The target is a thiol-disulfide oxidoreductase from unclassified Bdellovibrionales, possibly a single domain of it.

Target sequence: MDKLTILYDGKCFMCENRVRHFLKLDKANVLTGQDYTQAEFDVSVYHLKMSDVDKYMHSIDSQGNVYQGIDTFIEIFKRIPKYKTLSRLLKLPLIKTIAQGFYHILAVYIRPRLPKRNCSKNVCQ

Starting binder sequence: DDDDDDRERDERRIERILARILKRLFDIFLEIALLRLSRSGDSKVSFRIYRIIRDVMRSFIHVILN

A model of the two together, with the target as the first chain:
Amino acid sequence: MDKLTILYDGKCFMCENRVRHFLKLDKANVLTGQDYTQAEFDVSVYHLKMSDVDKYMHSIDSQGNVYQGIDTFIEIFKRIPKYKTLSRLLKLPLIKTIAQGFYHILAVYIRPRLPKRNCSKNVCQ
Amino acid sequence: DDDDDDRERDERRIERILARILKRLFDIFLEIALLRLSRSGDSKVSFRIYRIIRDVMRSFIHVILN
Repeated sequence: MDKLTILYDGKCFMCENRVRHFLKLDKANVLTGQDYTQAEFDVSVYHLKMSDVDKYMHSIDSQGNVYQGIDTFIEIFKRIPKYKTLSRLLKLPLIKTIAQGFYHILAVYIRPRLPKRNCSKNVCQ
Repeated sequence: DDDDDDRERDERRIERILARILKRLFDIFLEIALLRLSRSGDSKVSFRIYRIIRDVMRSFIHVILN
């Protein structure tokens, strides 16, 4: 499988914990996590807008294809043997639509209302 | 520094509790959807499709919330 870079919100405990989980399961080392809240991060490298990156989780493969929302999770799961069957089933149109709807509610309505990690141990900026 | 660690631990605890609640709410939603399918007509195909969707969505939700 080709490499995939995951853009994630490092101030969101839920988001970071999930990306860390995926990186631990990535035995082939094809997944890379990039925290877009870091001061050094430059979204223009990926030709994306920060408002879009902050709304849904994005990923970029080695060919420059950009994925967002449920497509990002499908691409992550394809690269993790434990979740390969889940990735295939999530590609089914009805299931994909339902999962994207659930993710939309989580990403747009629930996540912004959760407490975010302060940069308490290290300066985030 | 101990206050920062306690705060981070409390925030992770809150997220775990929220994940549990969201999984429970989605399970209730699926039960309601099943009741609607049984009333709109019958089909072993409809119940089989529902079970597949339920199981896949439970797996997906577990992966992204735990």

Every structure and binding outcome here comes from prediction, with nothing measured experimentally.

## Variant 1: position 1

Mutating the binder's aspartate 1 to asparagine is expected to help. Neither residue holds steadily to the target, although elsewhere binder Ile14 reaches target Phe13, Glu15 hydrogen-bonds to target Asn17, and Phe60 meets target Phe102. How removing a terminal charge would cause this is unclear. This variant becomes the parent.

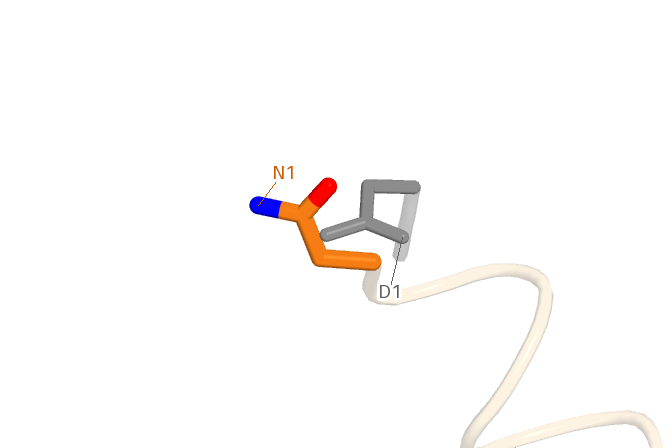
Aspartate 1 to asparagine, with the old binder overlaid on the new pose, old side chain gray, new orange, and no target residue (blue in close-ups) near enough to draw. Only one of the repeated predictions is pictured each time, with dashes for its possible hydrogen bonds; the text goes by what most predictions agree on, which may be fewer bonds.

## Variant 2: positions 11 and 56

With glutamate 11 to tyrosine and valine 56 to tyrosine, the binder is predicted to bind far worse, and cannot be placed reliably. In the parent, Glu11 touches target Phe13 and forms a salt bridge with Arg117, while Val56 rests against target Leu89 and Ile95. Lost charge pairing or crowding at position 56 could be responsible. Neither mutation is kept.

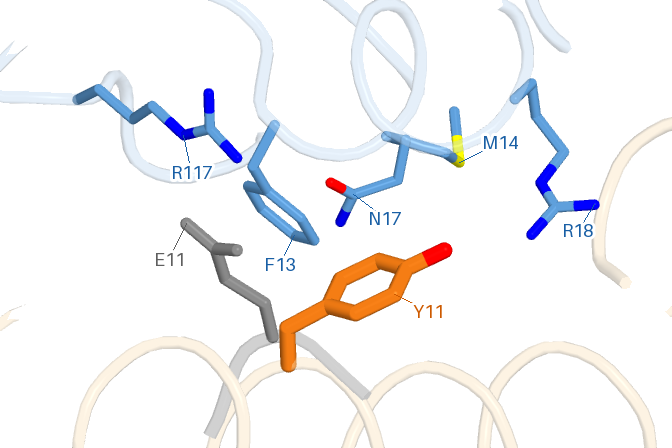
Glutamate 11 to tyrosine, overlaid on the parent's pose, near target Phe13 and Arg117.

## Variant 3: positions 18 and 61

Leucine 18 to methionine with isoleucine 61 to aspartate gives a predicted loss. Met18 keeps target Leu114 but exchanges Ile110 for Met14. Asp61 only grazes target Phe102, against which isoleucine packs well. A carboxylate is a poor partner for an aromatic ring, making it the likelier culprit. The parent stays.

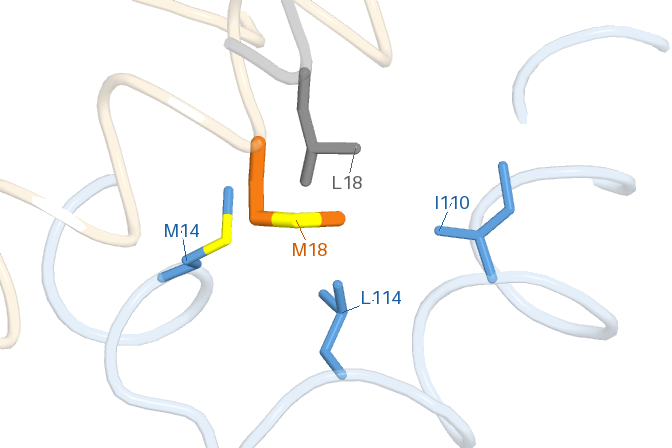
Leucine 18 to methionine, with target Met14, Ile110 and Leu114.

## Variant 4: positions 11 and 60

Glutamate 11 to serine and phenylalanine 60 to glutamate together are expected to hurt badly. No dependable pose remains. The parent's Phe60 nestles among target Ile70, Phe73, Phe77, Leu90, Ala99 and Phe102, where a charge would probably be costly to bury. Ser11 also cannot form the salt bridge to target Arg117. Both are discarded.

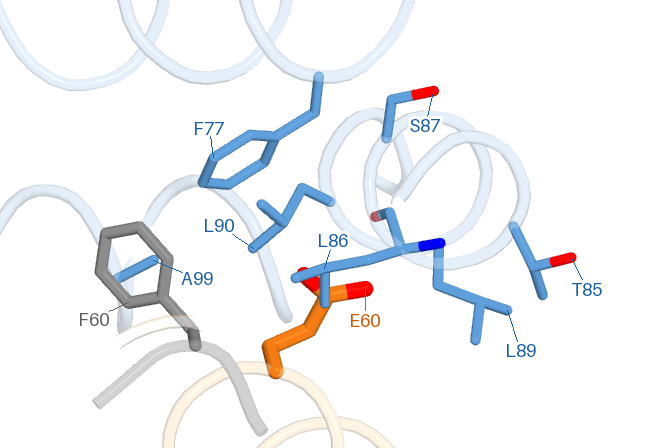
Phenylalanine 60 to glutamate, overlaid on the parent's pose, near target Phe77, Leu90 and Ala99.

## Variant 5: positions 18 and 56

On mutating leucine 18 to proline and valine 56 to alanine, the modelled interaction gets weaker. Pro18 gives up leucine's contacts with target Ile110 and Leu114, and proline, lacking an amide hydrogen, may distort the first helix. Ala56 still touches target Leu89 and Ile95, so suspicion falls mainly on the proline. The parent is retained.

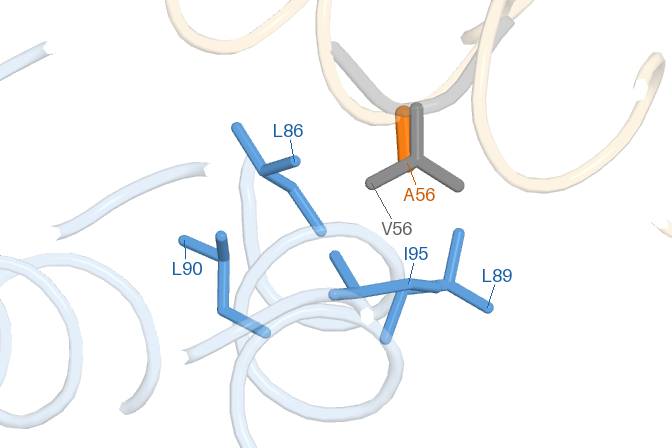
Valine 56 to alanine, with target Leu89 and Ile95.

## Variant 6: positions 14 and 65

Isoleucine 14 to valine with leucine 65 to glutamate brings a large predicted loss, leaving the binder's position uncertain. The parent's Ile14 lies against target Phe13 and Pro115, and its Leu65 against target Leu106. Valine merely trims a carbon, whereas glutamate puts charge on a nonpolar contact and plausibly costs more. Neither is adopted.

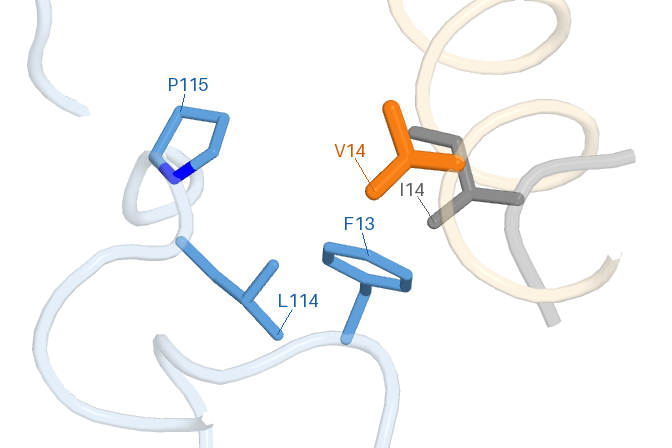
Isoleucine 14 to valine, with target Phe13, Leu114 and Pro115.

## Variant 7: positions 59 and 63

The variant carrying serine 59 to glutamate and valine 63 to tyrosine is predicted to bind much worse. It has no trustworthy pose. In the parent, Ser59 just brushes target Leu86, while Val63 fits among target Phe22, Phe77 and Tyr83 and hydrogen-bonds through its backbone to Arg18. Tyrosine may be too large here, though the added charge could also matter. The parent stands.

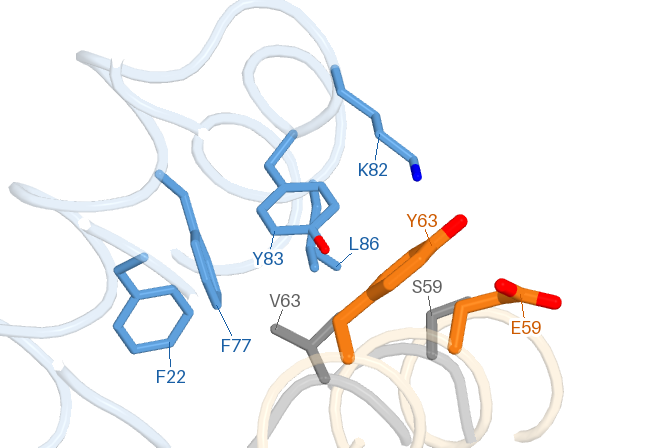
Valine 63 to tyrosine and serine 59 to glutamate, with target Phe22, Phe77, Tyr83 and Leu86.

## Variant 8: position 66

Asparagine 66 to aspartate leaves predicted binding essentially unchanged. Both residues hydrogen-bond to target Arg18 through the binder's backbone, which may explain why the side chain matters little. Binder Leu18 picks up target Met14 without evident benefit, and the mutation is not kept.

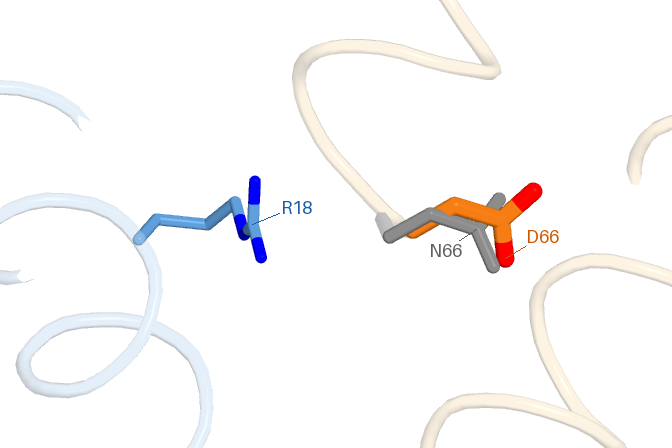
Asparagine 66 to aspartate, beside target Arg18.

## Variant 9: positions 18 and 22

Combining leucine 18 to serine with leucine 22 to glutamate is expected to hurt severely, and yields no reliable complex. The parent's leucines cover a nonpolar strip of the target: Leu18 touches Ile110 and Leu114, and Leu22 touches Phe102 and Ile110. A small polar residue and a charged one probably cannot shield this strip from water. Both are dropped.

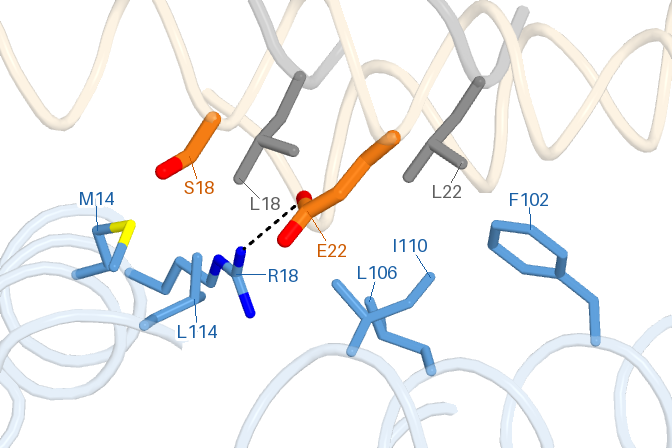
Leucine 22 to glutamate and leucine 18 to serine, with target Phe102, Ile110 and Leu114.

## Variant 10: positions 22 and 59

Leucine 22 to alanine with serine 59 to alanine produces a predicted loss. Ala22 still meets target Phe102 but falls short of Ile110, while Ala59, like serine, only skims target Leu86. The shortened side chain at 22 is the more plausible cause, suggesting that reach matters as well as hydrophobicity. The parent remains.

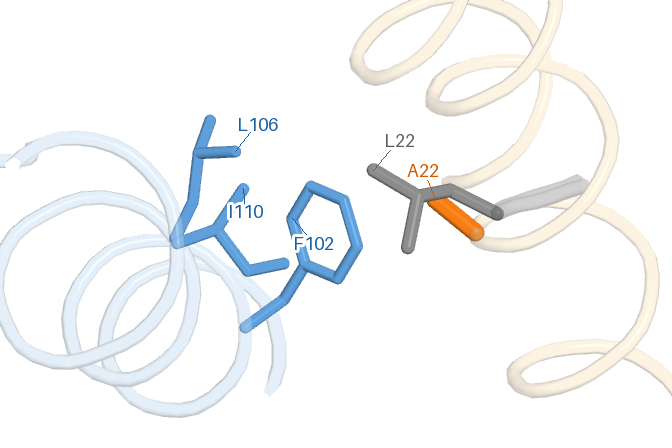
Leucine 22 to alanine, with target Phe102, Leu106 and Ile110.

## Variant 11: positions 22 and 63

With leucine 22 to glutamate and valine 63 to isoleucine, the modelled interaction gets far weaker. The pose is unresolved. Glu22 again replaces a leucine facing target Phe102 and Ile110, and its presence in both this variant and variant 9 implicates the charge. Whether Ile63 fits valine's place among target Phe22, Phe77 and Tyr83 remains unknown. Neither is carried forward.

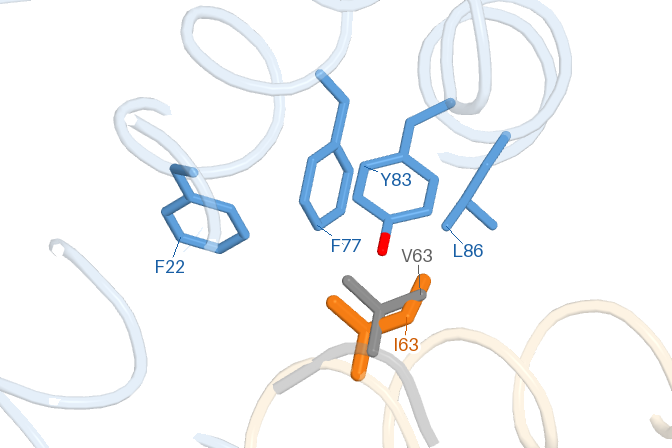
Valine 63 to isoleucine, with target Phe22, Phe77 and Tyr83.

## Variant 12: positions 11 and 66

Mutating glutamate 11 to tryptophan and asparagine 66 to tyrosine is expected to hurt. Trp11 keeps target Phe13 and adds Leu114 and Pro115, but forfeits the salt bridge to Arg117. Binder Ile14 and Glu15 lose target Phe13, and Glu15 loses its hydrogen bond to Asn17. Since Tyr66 preserves the backbone bond to target Arg18, the bulky indole may be displacing its neighbors. The parent is unchanged.

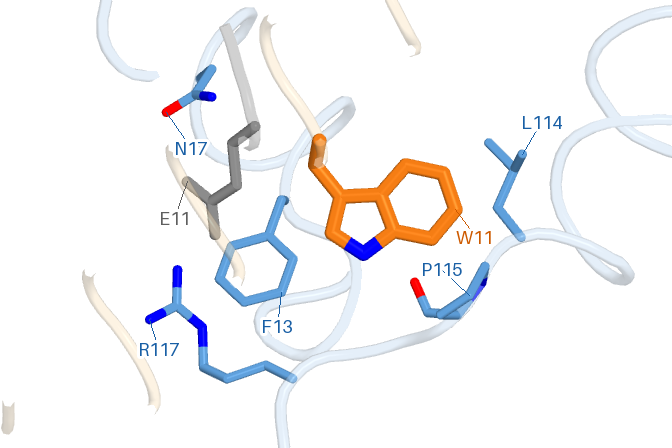
Glutamate 11 to tryptophan, with target Phe13, Leu114, Pro115 and Arg117.

## Variant 13: positions 15 and 64

Glutamate 15 to leucine with isoleucine 64 to leucine gives a predicted gain. Leu15 trades glutamate's contacts with target Phe13 and Asn17 for packing against Met14. Leu64 keeps target Phe73 and Phe102 and adds Leu106. Either nonpolar contact could account for the gain, which comes despite binder Glu11 losing its salt bridge to target Arg117. Both mutations enter the parent.

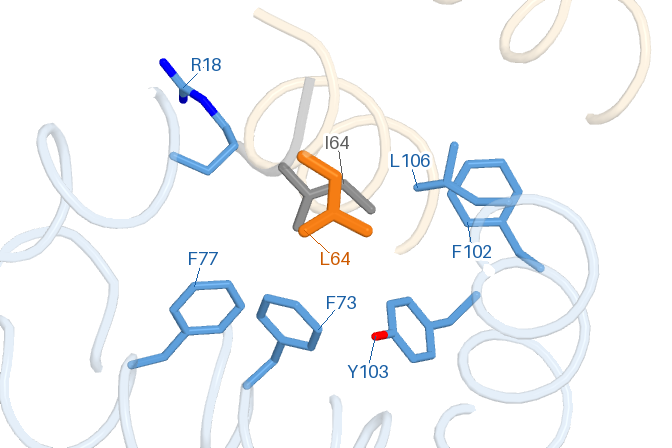
Isoleucine 64 to leucine, with target Phe73, Phe102 and Leu106.

## Variant 14: position 8

With glutamate 8 to isoleucine, the binder is predicted to bind worse. Ile8 still touches target Phe13 but cannot make glutamate's salt bridge to Arg20, and binder Asp4 slips away from target Phe13 and Arg117. The charge pair may help position this end of the helix. Glu8 stays.

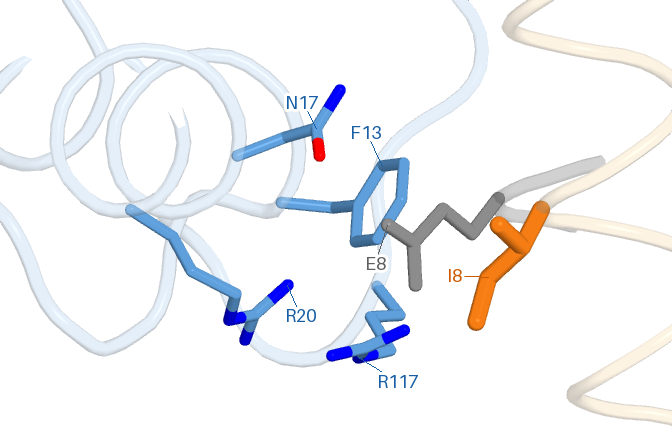
Glutamate 8 to isoleucine, with target Phe13 and Arg20.

## Variant 15: position 63

Valine 63 to tyrosine, now alone, causes a large predicted loss. Tyr63 retains the backbone bond to target Arg18 and contact with Tyr83, but leaves Phe22 and Phe77 for Leu86. Binder Phe60 also loses target Phe73. The ring appears too big for valine's niche, which could by itself explain variant 7. Val63 is retained.

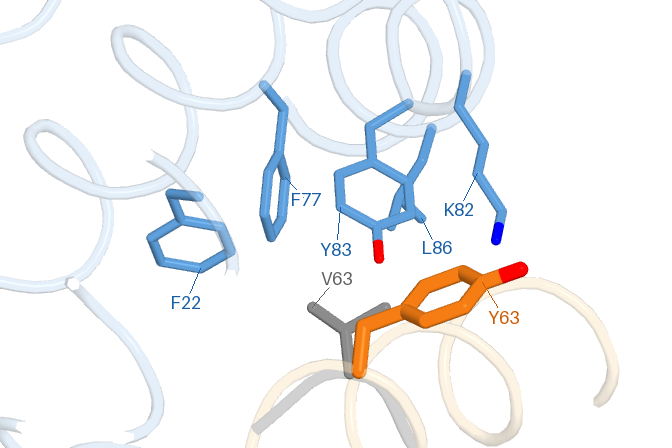
Valine 63 to tyrosine, with target Phe22, Phe77, Tyr83 and Leu86.

## Variant 16: positions 5 and 6

Aspartate 5 to serine with aspartate 6 to proline is expected to help. Neither position makes lasting target contact, before or after. Further along, Glu11 regains its salt bridge to target Arg117, and Ile14 and Leu15 settle against target Phe13, while Asp4 and Arg7 leave it. Serine followed by proline often starts a helix well, so the benefit may be indirect. This variant becomes the parent.

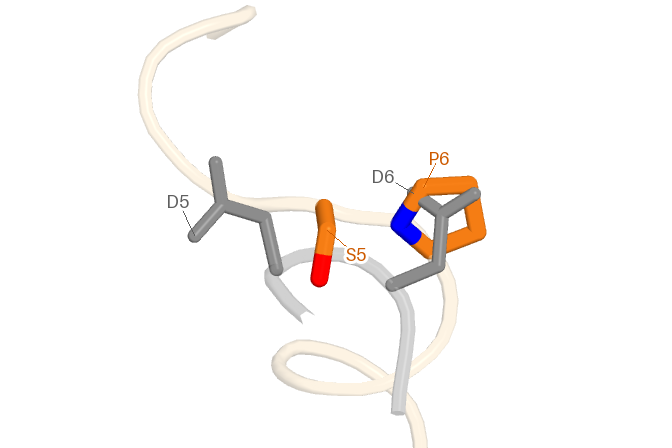
Aspartate 5 to serine and aspartate 6 to proline, with the old binder overlaid on the new pose and no target residue near enough to draw.

## Variant 17: positions 26 and 56

With phenylalanine 26 to methionine and valine 56 to threonine, the modelled interaction gets stronger. Flexible Met26 keeps target Ile98 and also reaches Phe102. Thr56, shaped much like valine, maintains contact with target Leu89 and Ile95. Binder Ile53 gains target Ile95, while Leu64 loses target Phe102. The mutations' contributions cannot be separated, and both are kept.

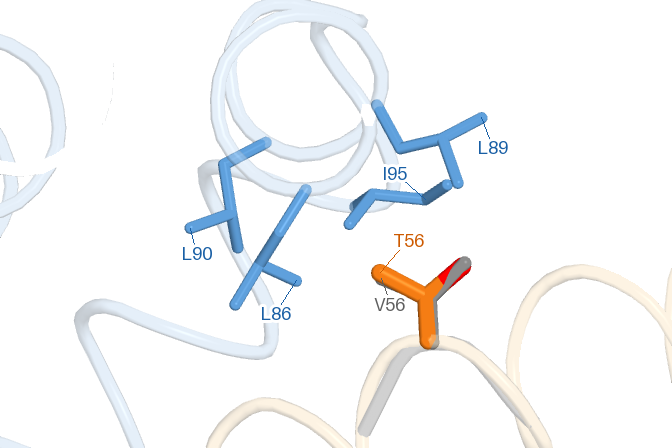
Valine 56 to threonine, with target Leu89 and Ile95.

## What the predictions favor

Variant 17 is the best design overall, with a confidently modelled interface and far better predicted binding than the start. It carries Asn1, Ser5, Pro6, Leu15, Met26, Thr56 and Leu64.

Final binder sequence: NDDDSPRERDERRILRILARILKRLMDIFLEIALLRLSRSGDSKVSFRIYRIIRDTMRSFIHVLLN

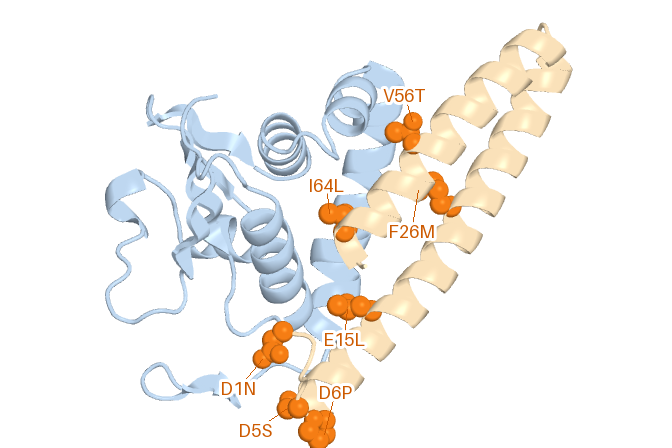
The final complex, target pale blue and binder pale orange, with side chains that differ from the start as orange spheres.

The predictions favor a largely nonpolar face across both binder helices. In the second, Phe60 fills the target's hydrophobic pocket and compact Val63 fits beside target Phe22, Phe77 and Tyr83. Ile53, Met57, Ile61, Leu64 and Leu65 extend this surface, with a small residue such as threonine at 56. In the first, leucines at 15, 18 and 22 and methionine at 26 cover target Met14, Ile110, Phe102 and Ile98.

At the edge, glutamates at binder positions 8 and 11 suit the target's nearby arginines, and fewer aspartates at the amino terminus appear helpful. The clearest things to avoid are tyrosine at 63 and isoleucine at 8. Paired mutations also argue, less directly, against acidic residues at 22, 60, 61 and 65, proline or serine at 18, alanine at 22, and large rings at 11 and 56.